Nanobody designs against a LysR family transcriptional regulator

The target, a LysR family transcriptional regulator from Pseudomonadota: MEIDEDMTLKKIQTVLAFMRCGNLSKTAAEMQLSNVSVHKALHSLESALRCPLFKNEGRNLIPLKSAYVFEERAQKIVQDIFITVNKTREA

The starting nanobody, numbered sequentially along its chain: QVQLVESGGGSVQAGGSLRLSCAASGKTSNIFLLGWFRQAPGKEREGVAALNRVLGTTYYADSVKGRFTVSLDNAKNTVYLQMNSLKPEDTALYYCAASTNFGGYGGSVSDYDYWGQGTQVTVSA

Computed backbone of the complex, before any changes:
Amino acid sequence: MEIDEDMTLKKIQTVLAFMRCGNLSKTAAEMQLSNVSVHKALHSLESALRCPLFKNEGRNLIPLKSAYVFEERAQKIVQDIFITVNKTREA
Amino acid sequence: QVQLVESGGGSVQAGGSLRLSCAASGKTSNIFLLGWFRQAPGKEREGVAALNRVLGTTYYADSVKGRFTVSLDNAKNTVYLQMNSLKPEDTALYYCAASTNFGGYGGSVSDYDYWGQGTQVTVSA
Repeated sequence: MEIDEDMTLKKIQTVLAFMRCGNLSKTAAEMQLSNVSVHKALHSLESALRCPLFKNEGRNLIPLKSAYVFEERAQKIVQDIFITVNKTREA
Repeated sequence: QVQLVESGGGSVQAGGSLRLSCAASGKTSNIFLLGWFRQAPGKEREGVAALNRVLGTTYYADSVKGRFTVSLDNAKNTVYLQMNSLKPEDTALYYCAASTNFGGYGGSVSDYDYWGQGTQVTVSA
């Protein structure tokens, strides 16, 4: 399985922010996005992964075990991207 | 080895505005969090605002939401705190802080590795 081009850094950042914030509204506020944009980013990433990350329980999105696996790996990826950009600029 | 230098402090009447600046220098490539703290006489240092450079998220203390804005100029390695509608209760020594720790939330003193000397903000009634 190749990496889906619809799996973007912005969507990964949005999933990671949601895992920290716990709900759509707080995530949207901290990222200066709309609730709709956050919700779309989460579902778009699930689609790109072909794997559910969240389930609906009433009005809440609840992380599945897959979301925690994704979070652990993705945090390292986004940190390394950030460091790479900074180190490249310092060269 | 990161150095943080604050500027822009001063005295202002209630309702006024100030803009604080914090220039970061040294090995800044691993600085994930940049934040502003303040300490009034006889009180503990408290988080005011912070920015996570990796996720693009911001933190604000409830007492400053809607009045203060944190922002970053990556080209100048400078973080700003725009303070509007200032109140006498905002009088404090303001510190810039930086963290190499991705996991910190941004509002806690223990999340930060590097600190500036502070700049005084005084708001008179």

All structures and outcomes here come from computation, and none from measurement.

1. Are N30->G, L55->I and F102->L together predicted to reduce the binder's affinity? Yes, sharply. In the starting design, N30 in CDR1 rests on target I83, L55 in CDR2 on target Q13 and L16, and F102 in CDR3 on target Q75 and Q79. The new design has no reliable placement. Removing a side chain, shifting a branch and losing a ring could each loosen the packing. The starting design remains the current lead.

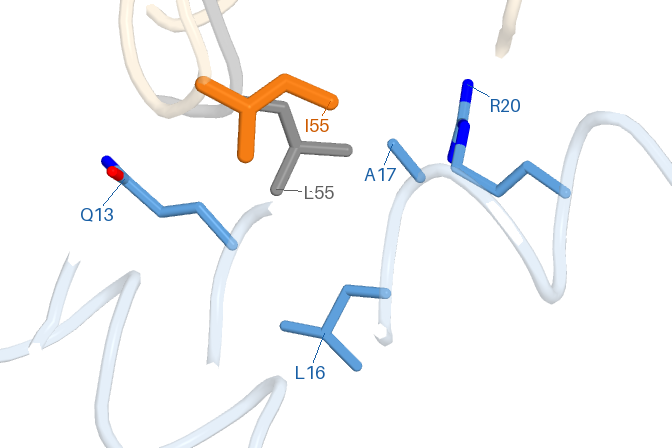
L55->I overlaid on the earlier pose near target Q13, L16, A17 and R20, with the old side chain gray, the new one orange and target residues blue. Only one of the repeated predictions is pictured each time, with dashes for its possible hydrogen bonds; the description keeps to bonds found in a majority of the models.

2. How is a design with R53->G, T58->K and G103->S expected to compare with the current lead? Binding is likely much impaired. In the lead's CDR2, R53 lies against target F82, and T58 forms a backbone-to-backbone hydrogen bond with target E30. Binder G103 only grazes target R20. No dependable complex emerges. Losing the arginine's long stem against F82 is one possible cause, but the replacements cannot be judged separately.

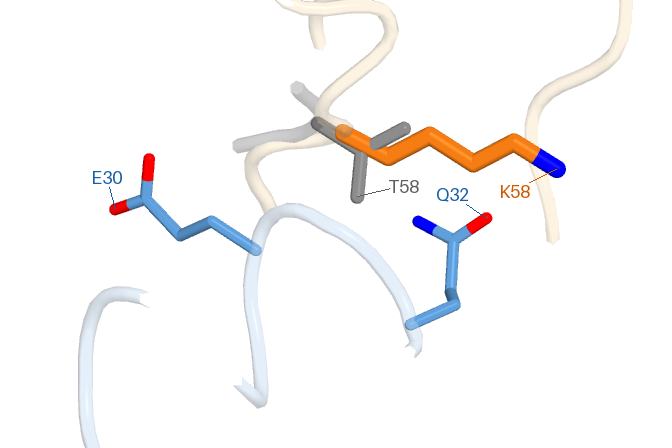
T58->K overlaid on the earlier pose, beside target E30 and Q32.

3. Do V54->P and F102->I strengthen predicted binding? No, it gets far weaker. Binder V54 packs against target V78 and F82, and its backbone hydrogen-bonds to target Q13. Proline has no amide hydrogen and restricts the backbone, which could disturb that bond, while isoleucine lacks F102's flat face for target Q75 and Q79. The model cannot settle on a pose.

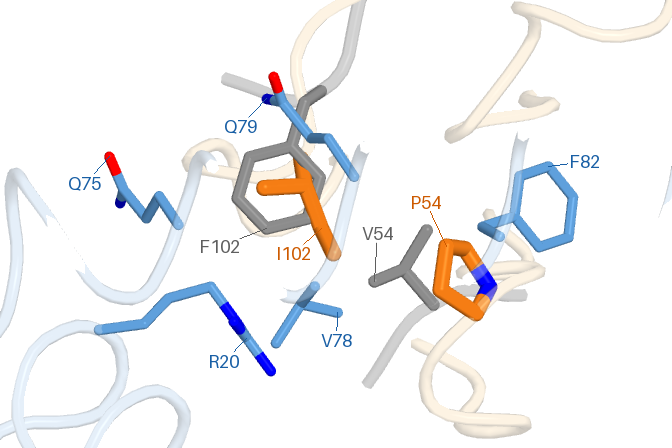
F102->I and V54->P with target R20, Q75, V78, Q79 and F82.

4. Is a design with R53->K and F102->H predicted to bind at least as well as the current lead? No, it falls far short. These replacements keep a positive charge and a ring, yet the binder's position becomes uncertain. The original residues make packing contacts, R53 with target F82 and F102 with target Q75 and Q79, so side-chain shape and area may matter more than chemical family.

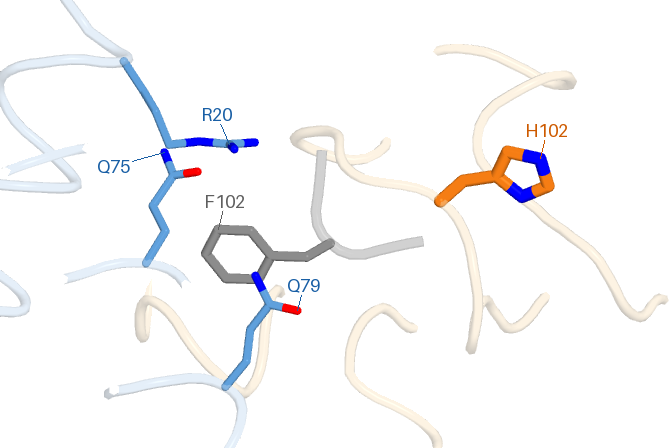
F102->H overlaid on the earlier pose, near target R20, Q75 and Q79.

5. Does V54->A help or hurt predicted binding? It helps. Alanine keeps the backbone hydrogen bond to target Q13 and the packing against F82, but gives up V78. Binder G104 also loses its backbone hydrogen bond to target R20. These losses do not explain a gain, though a smaller side chain may let CDR2 sit more comfortably against the helices. This design becomes the current lead.

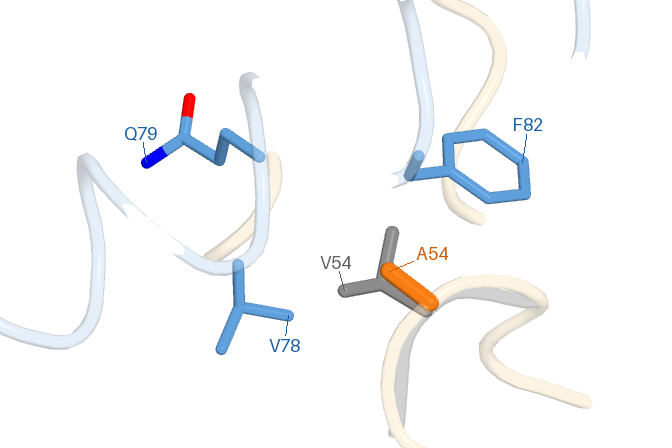
V54->A beside target V78, Q79 and F82.

6. Is I31->P predicted to reduce affinity? Yes, greatly. Binder I31 only brushes target F82, yet with proline there the complex cannot be placed with confidence. So slight a contact hardly accounts for this. Proline may instead distort CDR1 and displace its neighbor F32, which initially packs against target Q79, F82 and I83.

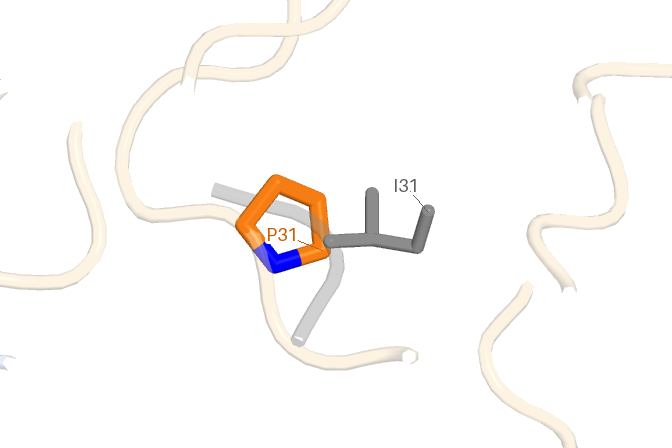
I31->P, with no target residue near enough to draw.

7. What outcome is expected from T58->R and G106->K? Binding is likely improved over the current lead. Binder R58 keeps the backbone pairing with target E30 and adds a hydrogen bond to Q32, in a target loop. In CDR3, G106 had no lasting contact, whereas K106 forms a salt bridge with target E30. Long, positive side chains appear to suit this acidic, polar patch, although the share of each is unknown. Both are carried forward in the new lead.

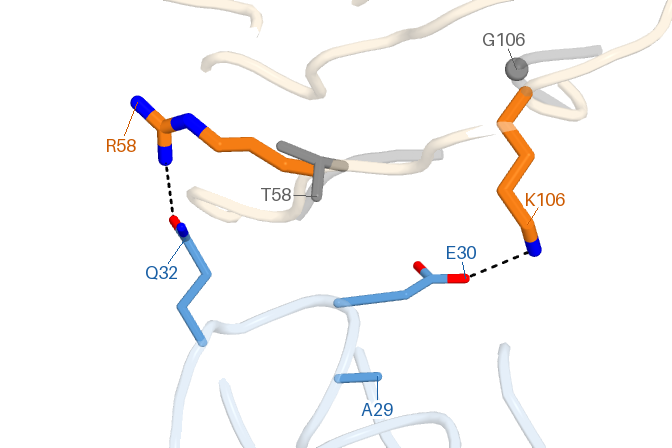
T58->R and G106->K with target A29, E30 and Q32.

8. Do L55->M and T57->K strengthen predicted binding? No, it weakens drastically. In the current lead, L55 fits against target Q13, L16 and R20, and T57 against target E30. The new design yields no trustworthy pose. Methionine may fill the leucine's place poorly, or lysine may crowd a spot that suits compact threonine. A nearby acid does not guarantee that another positive charge will help.

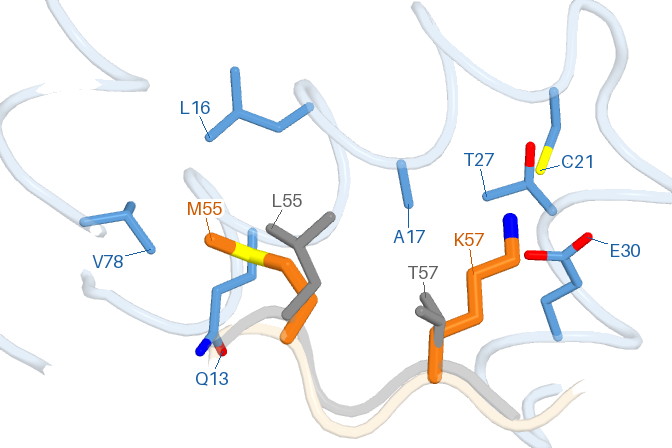
L55->M and T57->K overlaid on the earlier pose, among target Q13, L16, A17, C21, T27, E30 and V78.

9. Is a design with A54->V, T57->S and R58->T expected at least to match the current lead? No, it misses by a wide margin, with no dependable placement. Restoring the starting residues at binder positions 54 and 58 undoes the helpful alanine and removes the arginine that reaches target Q32. Since the starting design did find a pose, suspicion also falls on serine, which lacks a methyl group that T57 may need against target E30.

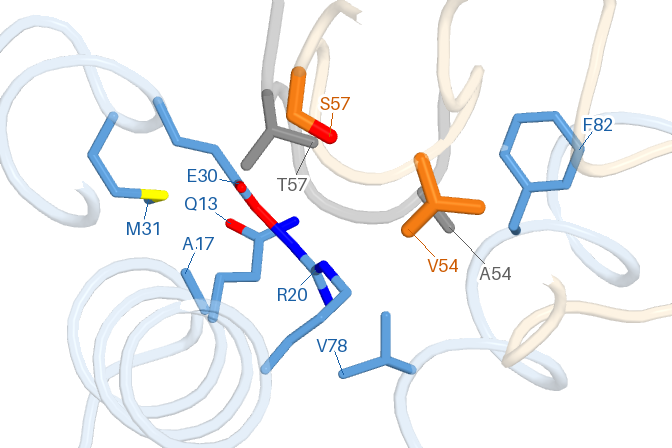
A54->V and T57->S with target Q13, A17, R20, E30, M31, V78 and F82.

10. Are N52->Y, R53->H and F102->L predicted to help or hurt? They hurt badly. In the current lead, N52 just grazes target R20, and R53 leans on target F82. Binder F102 now packs against target Q75, V78 and Q79, with its backbone hydrogen-bonded to R20. The replacements leave the pose unresolved. Tyrosine may be too bulky, while histidine and leucine may cover their partners less well.

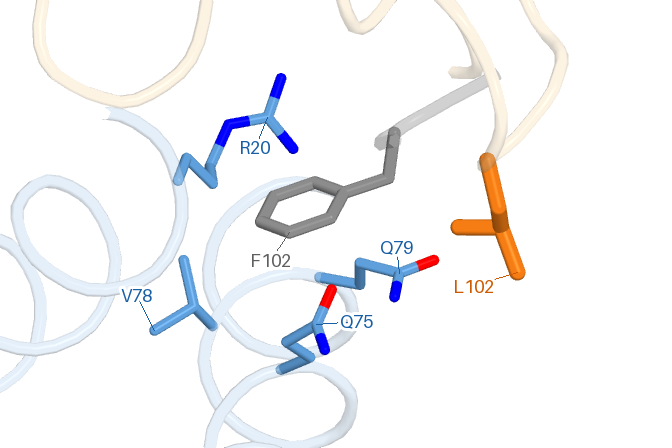
F102->L overlaid on the earlier pose, near target R20, Q75, V78 and Q79.

11. Do A54->I, T57->H and F102->Y reduce predicted affinity? Yes, severely. Each enlarges a binder residue that already touches the target: A54 at F82, T57 at E30, and F102 at Q75, V78 and Q79. No credible arrangement is found, perhaps through crowding. That would fit alanine outperforming valine at position 54, though no single replacement can be blamed.

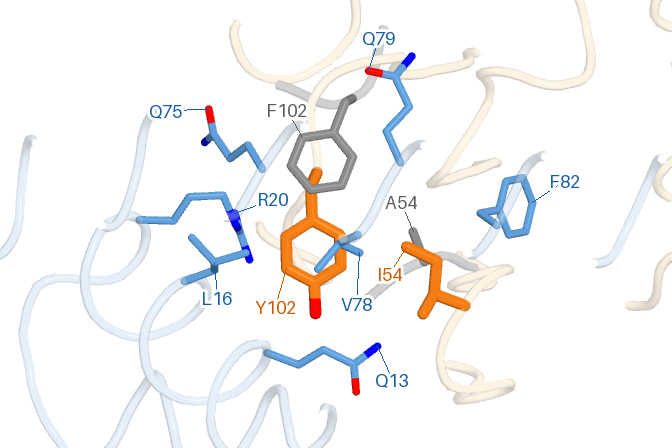
F102->Y and A54->I with target Q13, L16, R20, Q75, V78, Q79 and F82.

12. How should F32->W, R58->G and Y59->V be expected to fare against the current lead? Binding is likely far poorer, and the pose is uncertain. Tryptophan may be too wide for the place binder F32 occupies against target Q79, F82 and I83. Glycine removes the side chain that reaches target Q32 and may loosen the backbone pairing with E30. Binder Y59 scarcely meets E30, so any effect there may be indirect.

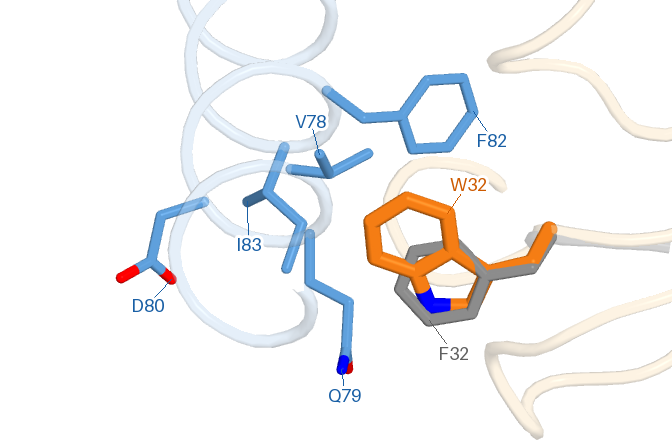
F32->W overlaid on the earlier pose, near target V78, Q79, D80, F82 and I83.

13. Does V109->A strengthen predicted binding? No, it stays about the same. Neither valine nor alanine at this CDR3 position makes a persistent contact with the target, which probably explains why trimming it matters little. The current lead keeps V109.

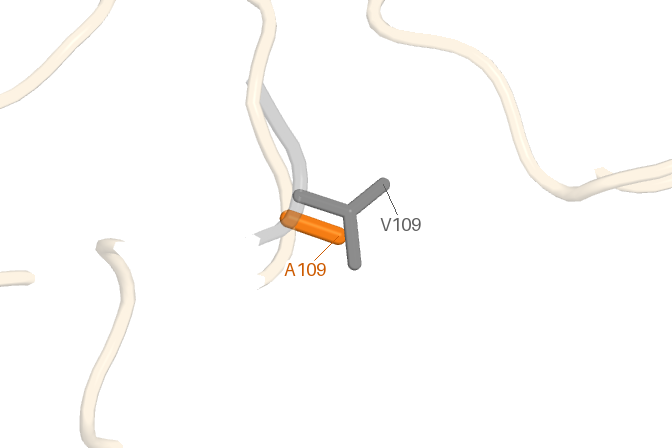
V109->A, with no target residue within drawing range.

14. Is K106->R predicted to bind at least as well as the current lead? Yes, it roughly matches it. Arginine preserves the salt bridge with target E30 and also packs against that residue, without clear benefit. A positive charge within reach seems to be what counts, whichever side chain supplies it. The lead retains K106.

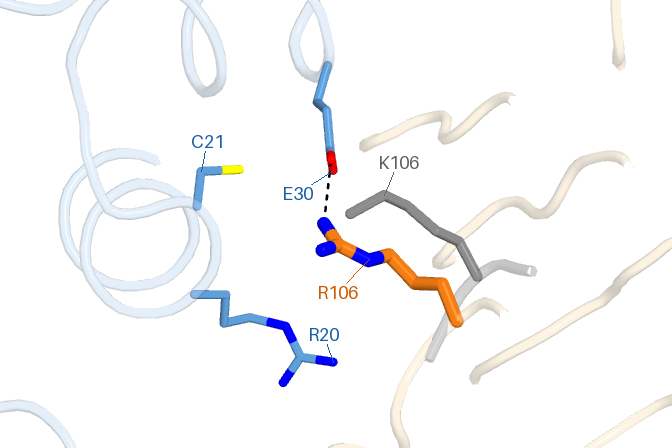
K106->R beside target R20, C21 and E30.

15. Do N30->H, Y105->E and S110->K help or hurt predicted binding? They help. Binder N30 by now only skims target I83, whereas histidine packs against it, and binder R58 gains packing against target Q32. Binder Y105 initially hydrogen-bonded to target K26 and E30, but neither 105 nor 110 has a stable contact just before or after these replacements. The histidine ring is a plausible contributor, though it is not tested alone. This design becomes the current lead.

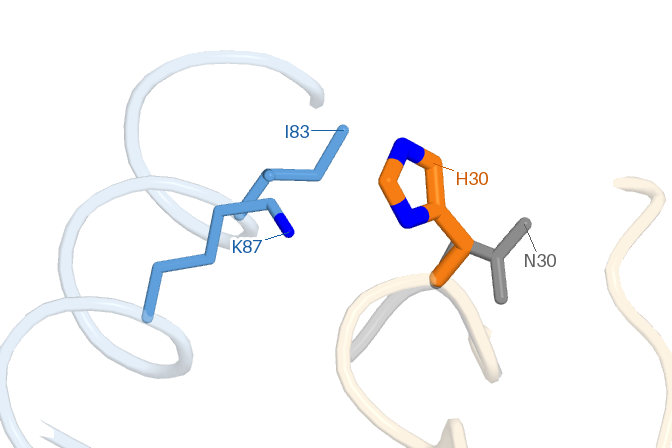
N30->H beside target I83 and K87.

16. Are F32->G and A54->S expected to reduce affinity? Yes, heavily. Glycine strips away the binder ring that covers target Q79, F82 and I83, while serine brings a polar hydroxyl to where A54 meets F82. The binder no longer finds a convincing position. Both replacements plausibly weaken the same hydrophobic patch, and neither is kept.

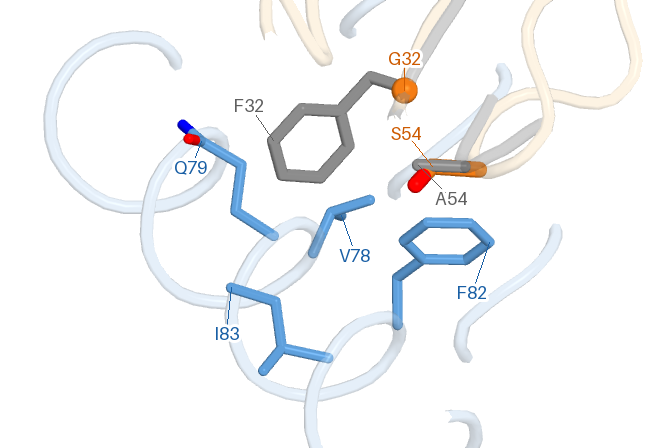
A54->S and F32->G overlaid on the earlier pose, near target V78, Q79, F82 and I83.

17. What is the expected outcome of G103->D? Binding is likely comparable to the current lead. Binder G103 hardly reaches target R20, while aspartate forms a salt bridge with it. The cost of shedding water or losing glycine's flexibility may offset that attraction. The lead keeps G103.

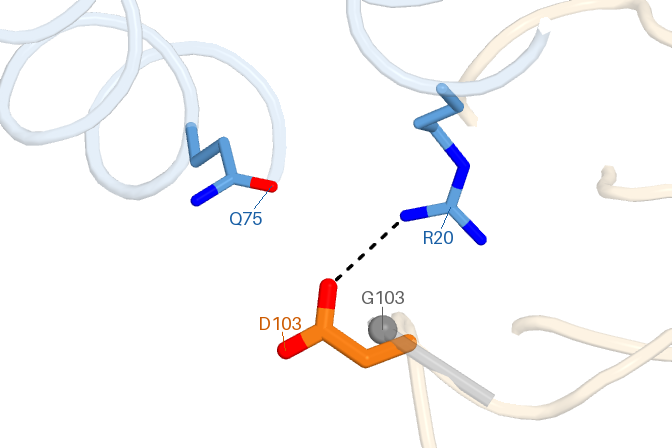
G103->D beside target R20 and Q75.

The best overall is design 15, which carries N30->H, V54->A, T58->R, Y105->E, G106->K and S110->K. Its interface is modelled with confidence, and it is predicted to bind far better than the start.

Its sequence: QVQLVESGGGSVQAGGSLRLSCAASGKTSHIFLLGWFRQAPGKEREGVAALNRALGTRYYADSVKGRFTVSLDNAKNTVYLQMNSLKPEDTALYYCAASTNFGGEKGSVKDYDYWGQGTQVTVSA

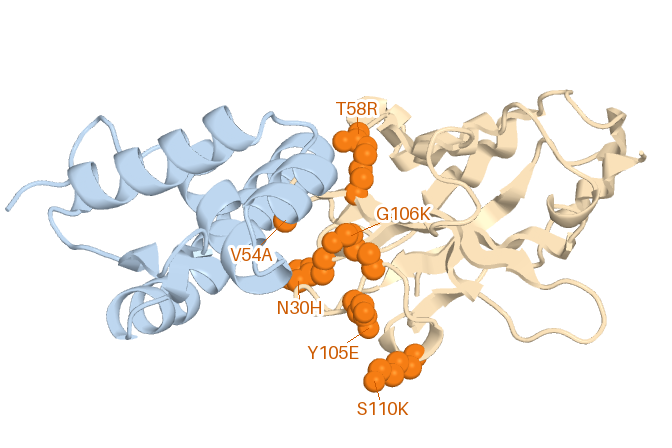
The final complex, with the target pale blue, the binder pale orange and side chains that differ from the start as orange spheres.

The predictions favor close packing along the target helix that runs through Q75, V78, Q79, F82 and I83. That means phenylalanine at binder positions 32 and 102, with R53 and a small alanine at 54 against target F82. Binder H30 adds packing at target I83, and L55 fits against target Q13, L16 and R20. Backbone hydrogen bonds link binder S29 to target N86, A54 to Q13, and F102 to R20.

Around target E30, they favor compact threonine at binder position 57, arginine at 58 to pair backbones and reach target Q32, and lysine or arginine at 106 for a salt bridge. Alanine at 109 and aspartate at 103 are tolerated without predicted gain.

They disfavor proline at binder position 31 and, less certainly, bulk or polarity at 54. Every design that replaces F32, R53, L55, T57 or F102 fares far worse, even with similar side chains. Those replacements always come in combination, so the predictions support preserving this group without showing that each member is indispensable.